# Shaping a minibinder against a plant SCP domain

A protein surface that mixes exposed nonpolar side chains with charged and polar groups poses a chemical problem. A binder has to cover the nonpolar parts while leaving each polar group either a partner or access to water. The target here, an SCP domain-containing protein from Brassicaceae, presents such a surface across helix, strand and loop segments.

Target sequence: MVVTALVLAFAAPLNAQDGPQDYLSALNRVRSQVYVGPLVWHEMLAGYARSYARLRGDCHLILANAPYGKTIAAFFSDDSAVQAVSLWAMVRPQYNYQTNTCAAGTNCLQYTQVVWRKSVSVGCAKVRCDNGGTFFACYYDPKGNIPGERPY

Starting minibinder, 87 residues: DLRALNAADEFFELFKDVLSNPNATLEFLQTAYSGVEKSIKGIERIKSKSKDPEVIKKAAYYIKEFEKLRDYGDKKIAEKKEEDARQ

All structures and outcomes described here are computed predictions, and none is an experimental measurement.

In the starting model, the binder's first two helices lie against target Phe76, Leu87 and Met90, while its loops reach target His60, Pro93 and Asn131. Each trial makes one or two mutations in the running best, initially the starting design, and is judged against it.

## The loops and the first helix

Trial 1 puts proline in place of Ala24, in the loop between these two binder helices, and is strongly disfavored by the calculation. Alanine only grazes target Pro93, and the proline variant cannot be placed on the target with confidence. Proline restricts the backbone and removes its amide hydrogen, so it may distort the loop.

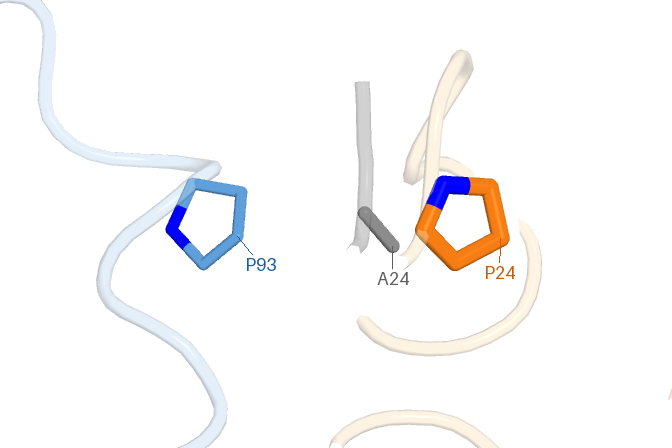
Proline (orange) in place of binder Ala24 (gray), with target Pro93 in blue. Each close-up shows one of several predicted models, with close polar atoms joined by dashes; only those that persist from model to model count as bonds in the text.

In trial 2, isoleucine in place of Leu5, in the binder's opening loop, decreases predicted affinity. Leucine makes only glancing contact with target Phe76, yet the variant has no reliable binding mode. So small a contact does not explain the loss.

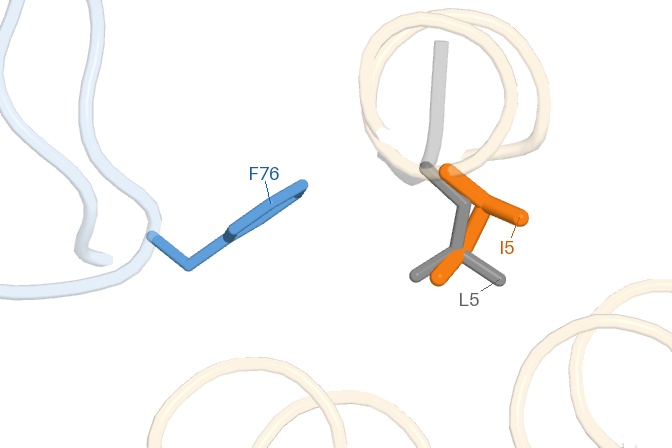
Isoleucine in place of binder Leu5, with target Phe76.

Trial 3 tests glycine in place of Asp17, in the binder's first helix, and the mutation is predicted to be advantageous. Both residues hydrogen-bond to target Gln94 through the backbone, which needs no side chain. Elsewhere, a salt bridge between binder Glu27 and target Arg29 disappears. The contacts offer no clear reason for the gain, although removing a charge or freeing the backbone might help. Gly17 joins the running best.

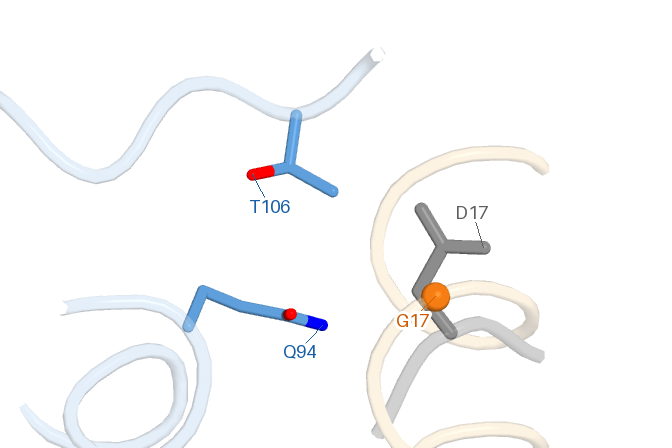
Glycine in place of binder Asp17, with target Gln94 and Thr106.

## The second helix beside target Phe76

With arginine in place of Ile43, in the binder's second helix, predicted affinity decreases sharply in trial 4. Isoleucine rests against target Phe76, whereas the arginine variant yields no trustworthy complex. A long, charged side chain is plausibly a poor substitute in this nonpolar contact.

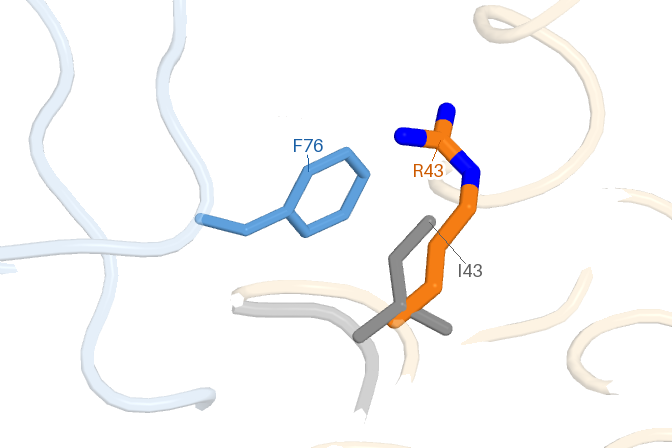
Arginine in place of binder Ile43, with target Phe76.

Trial 5, tryptophan in place of the same Ile43, is predicted to be severely damaging. Again the binder cannot be positioned reliably. Tryptophan is largely nonpolar, so charge alone cannot account for both results. Both replacements are larger than isoleucine, which suggests limited room beside target Phe76.

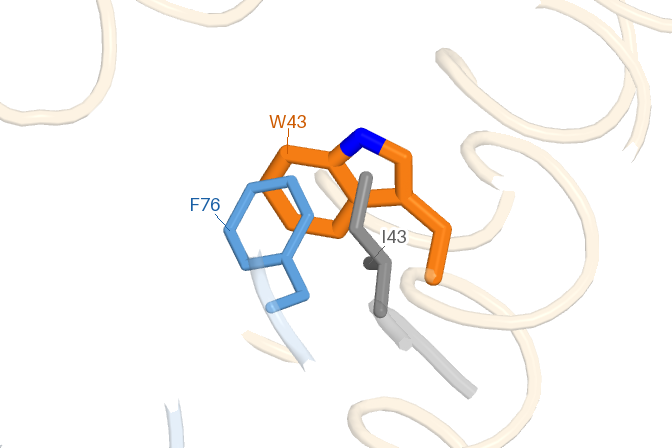
Tryptophan in place of binder Ile43, with target Phe76.

## Along the target's helical face

Trial 6 combines glycine in place of Ala4, in the binder's opening loop, with glutamate in place of Phe28, in its second helix. The pair is strongly favored by the calculation. Position 4 keeps its backbone hydrogen bond to target Asn131. Phe28 lies against target Met90, Arg92 and Pro93, whereas glutamate gives up Met90, keeps Pro93 and forms a salt bridge with Arg92.

Nearby, binder Val18 gains contact with target Val91, binder Asn21 settles against target Pro93, and the backbone of binder Asn23 hydrogen-bonds to target Arg92. Charge pairing is an attractive explanation, but this trial does not separate the two mutations. Both are carried forward.

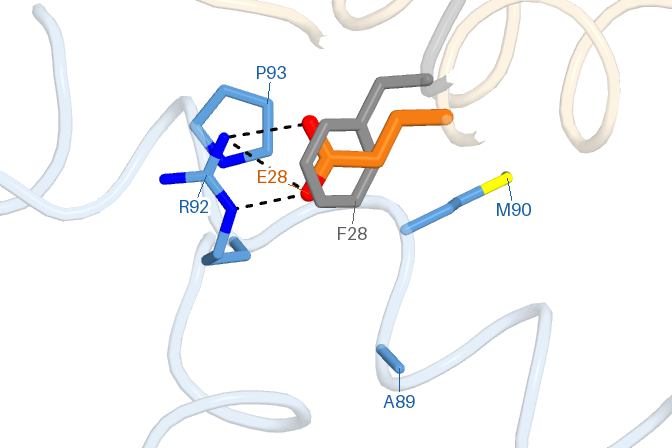
Glutamate in place of binder Phe28, with target Ala89, Met90, Arg92 and Pro93.

Trial 7 puts alanine back in place of Gly4 and adds phenylalanine in place of Gly35, in the binder's second helix. Predicted affinity increases. The backbone bond from position 4 to target Asn131 persists. Gly35 has no lasting contact with the target, but the new ring reaches target Phe75, Gln83, Ser86, Leu87 and Met90. Binder Asn6 also gains a hydrogen bond to the backbone of target Asp58, and binder Phe15 gains contact with target Leu87.

Phenylalanine may fill an empty space, and it generally suits a helix better than glycine, though the alanine could contribute too. The running best takes both mutations.

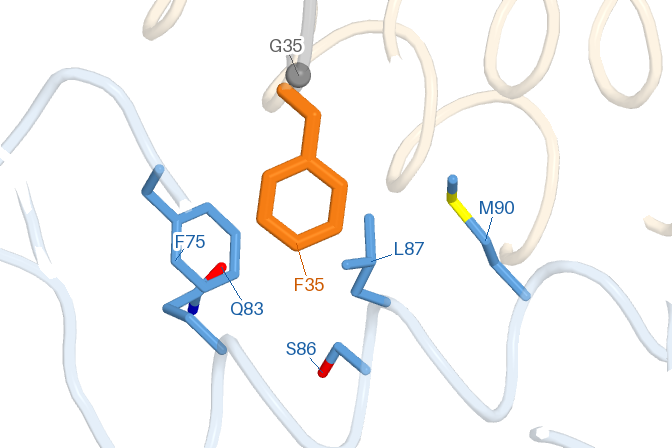
Phenylalanine in place of binder Gly35, with target Phe75, Gln83, Ser86, Leu87 and Met90.

## The flanks near target Arg92 and Asn131

In trial 8, the binder carries glutamine in place of Glu28 and phenylalanine in place of Ile43, a combination predicted to be highly damaging. Glutamine still touches target Pro93 but, being neutral, loses the salt bridge to Arg92. Phe43 meets target Phe76 as isoleucine does, while binder Ala8 and Ile46 lose their contacts with that ring. The missing charge, crowding at position 43 or both could be responsible.

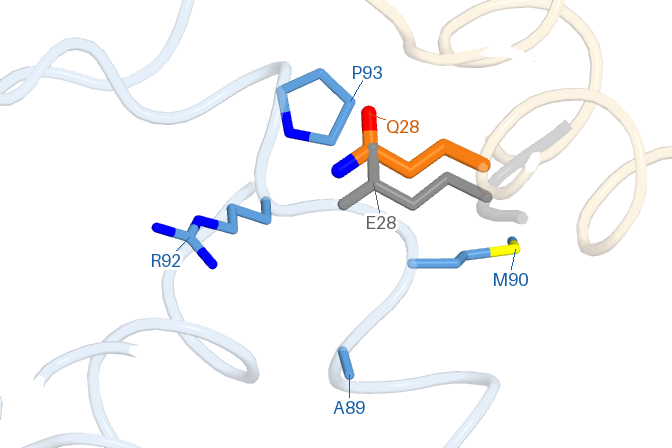
Glutamine in place of binder Glu28, with target Ala89, Met90, Arg92 and Pro93.

Trial 9 pairs glycine in place of Arg3, in the binder's opening loop, with asparagine in place of Ile46, in its second helix. The calculation disfavors the pair. The faint contact of Arg3 with target Asp58 vanishes. Ile46 sits against target Phe76 and Asn131, but asparagine merely brushes Asn131. Binder Ala4 also loses its bond to target Asn131, and binder Asn6 lets go of target Asp58 and His60. A looser loop and reduced nonpolar contact are both plausible causes.

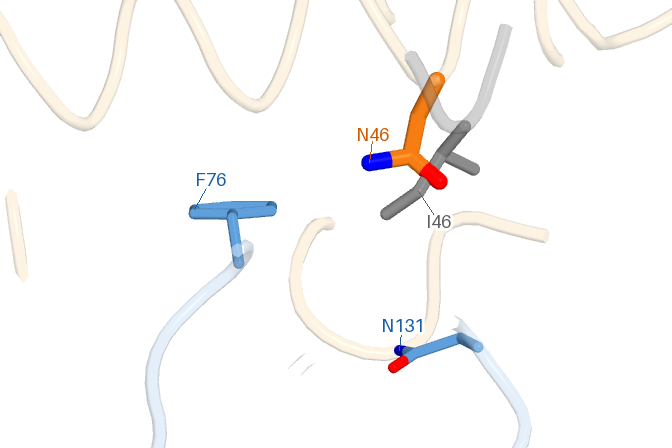
Asparagine in place of binder Ile46, with target Phe76 and Asn131.

Arginine in place of binder Glu28 is the only mutation in trial 10, and predicted affinity decreases steeply. Glutamate pairs with target Arg92 and touches Pro93, while the variant gives no dependable complex to inspect. The likely reason is that attraction to Arg92 becomes repulsion, which supports the value of a negative charge here.

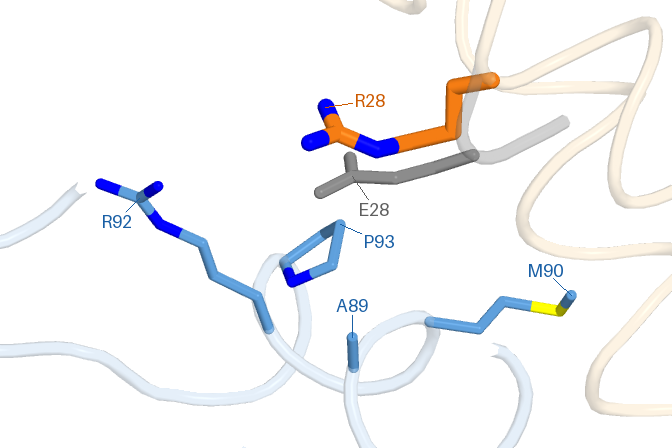
Arginine in place of binder Glu28, with target Ala89, Met90, Arg92 and Pro93.

## The connecting loop and the polar rim

Trial 11 introduces phenylalanine in place of Asn23, in the binder's connecting loop. It is predicted to be tolerated, with essentially no change. Either residue hydrogen-bonds to target Arg92 through its backbone, which may be why such different side chains fare alike. The running best keeps Asn23.

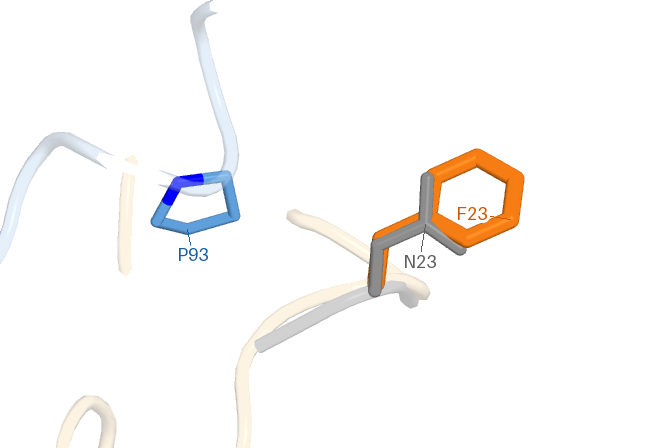
Phenylalanine in place of binder Asn23, with target Pro93.

Trial 12 uses tyrosine in place of Asn21, in the same loop, and asparagine in place of Lys38, in the binder's second helix. Together they are heavily disfavored by the calculation. Tyrosine stays against target Pro93 but lacks the hydrogen bonds that Asn21 makes to the Pro93 backbone and to target Gln94. Binder Gly17 loses its bond to Gln94 as well.

The shorter, neutral Asn38 only skims target Ser77, Asp79 and Gln83, forfeiting lysine's salt bridge with Asp79. Polar pairings break in two regions, and either could account for the decline.

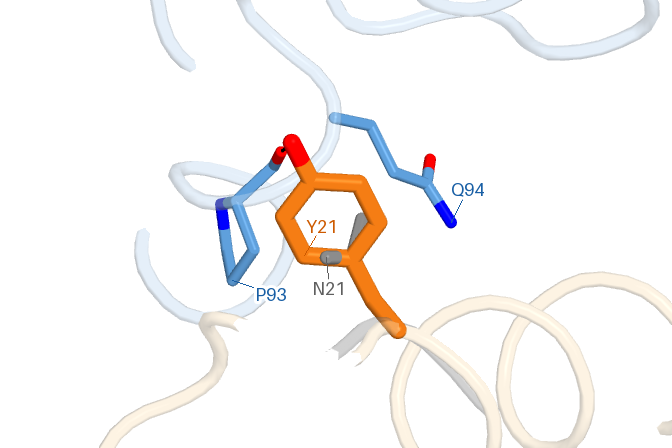
Tyrosine in place of binder Asn21, with target Pro93 and Gln94.

## The nonpolar center and its borders

In trial 13, isoleucine in place of Phe11, in the binder's first helix, increases predicted affinity. Phenylalanine touches target Ala74, Phe75 and Phe76, whereas isoleucine touches only Phe76. Meanwhile, binder Ala32 gains contact with target Met90. The smaller side chain may let the helices seat better, so a residue's own contacts can be a poor guide to its worth. Ile11 is carried forward.

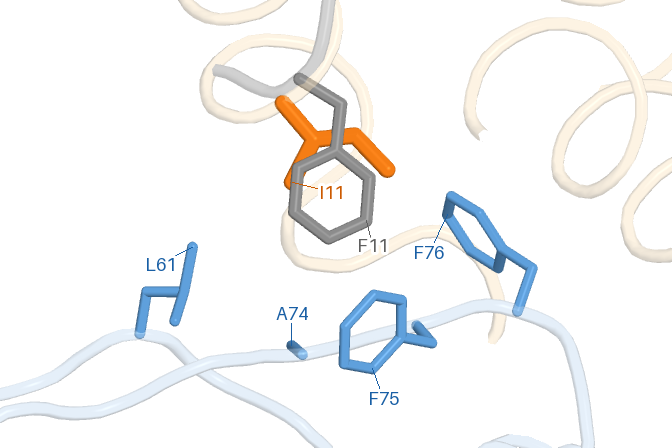
Isoleucine in place of binder Phe11, with target Leu61, Ala74, Phe75 and Phe76.

Trial 14 gives the binder aspartate in place of Leu5 and tryptophan in place of Glu28, and is predicted to be very damaging. Position 5 trades a marginal contact with target Phe76 for one with His60. Tryptophan spreads over target Ala89, Met90, Arg92 and Pro93 but cannot form glutamate's salt bridge. Although binder Ser39 gains contact with target Phe76, the opening loop loses its bonds to target Asn131 and Asp58, and binder Asn6 leaves His60. The added contacts apparently do not repay these losses, though neither mutation can be blamed alone.

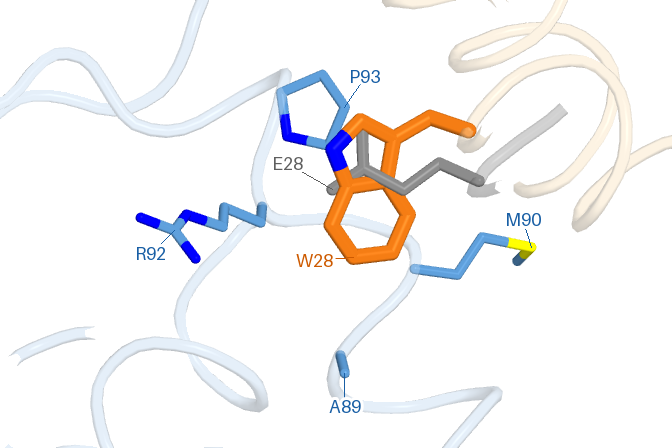
Tryptophan in place of binder Glu28, with target Ala89, Met90, Arg92 and Pro93.

Histidine in place of Asn23 and tryptophan in place of Phe35 make up trial 15, and the binder's predicted affinity decreases greatly. His23 loses the backbone bond to target Arg92. Tryptophan keeps phenylalanine's target neighbors and now hydrogen-bonds to Gln83. Some contacts appear elsewhere, including binder Leu5 with target Phe76, but binder Leu14 parts from target Met90 and Val91, and binder Asn6 loses its bond to target Asp58. The larger ring may displace the first helix, although histidine may share responsibility.

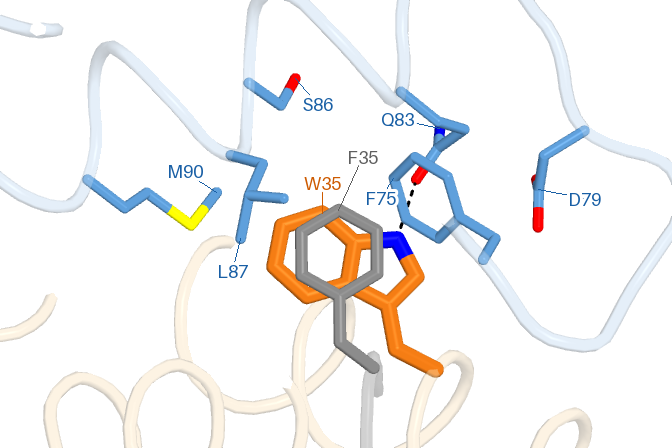
Tryptophan in place of binder Phe35, with target Phe75, Asp79, Gln83, Ser86, Leu87 and Met90.

Trial 16, glutamine in place of binder Phe35, is disfavored by the calculation. Of the ring's target contacts, glutamine retains only Phe75. Binder Phe15 also loses target Leu87, and binder Ala32 loses target Met90. This single mutation suggests that phenylalanine both covers the patch and helps its neighbors stay seated.

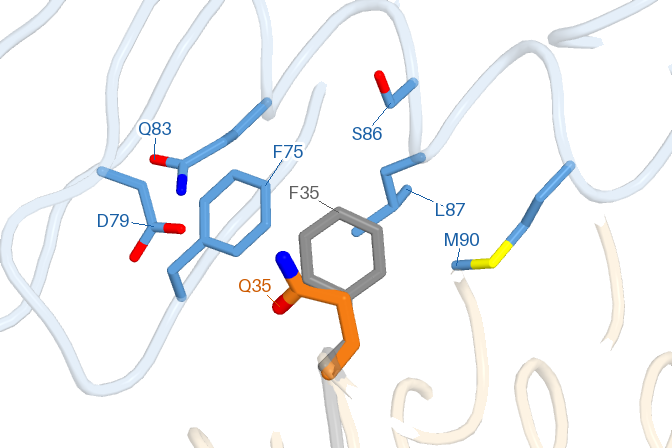
Glutamine in place of binder Phe35, with target Phe75, Asp79, Gln83, Ser86, Leu87 and Met90.

## The whole interface

The best design overall is the variant from trial 13, which the calculation favors over the start by a large margin. It has isoleucine in place of Phe11, glycine in place of Asp17, glutamate in place of Phe28 and phenylalanine in place of Gly35. Its interface is predicted with confidence.

Final sequence: DLRALNAADEIFELFKGVLSNPNATLEELQTAYSFVEKSIKGIERIKSKSKDPEVIKKAAYYIKEFEKLRDYGDKKIAEKKEEDARQ

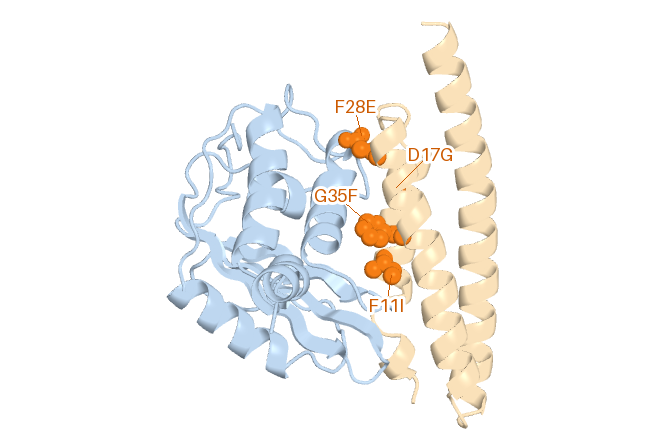
The final complex, with the target in pale blue, the binder in pale orange and the side chains that differ from the start as orange spheres.

At the center, the predictions favor nonpolar side chains of fitting size. Binder Phe35, with Leu14, Phe15 and Val18, covers the area around target Leu87 and Met90. Isoleucines at binder positions 11, 43 and 46 gather around target Phe76.

At the rim, they favor complementary polar groups: binder Glu28 for target Arg92, binder Lys38 for target Asp79, and binder Asn21 for target Gln94 and the Pro93 backbone. Support for Lys38 and Asn21 comes only from a paired mutation. Binder positions 4, 17 and 23 bond through the backbone, with glycine preferred to aspartate at 17 and phenylalanine tolerated at 23.

The predictions argue against proline at binder position 24, isoleucine at 5, larger side chains at 43, a positive charge at 28 and glutamine at 35. Less directly, they also argue against a neutral residue at 28, tryptophan at 35 and changes that detach the opening loop from target Asp58, His60 and Asn131.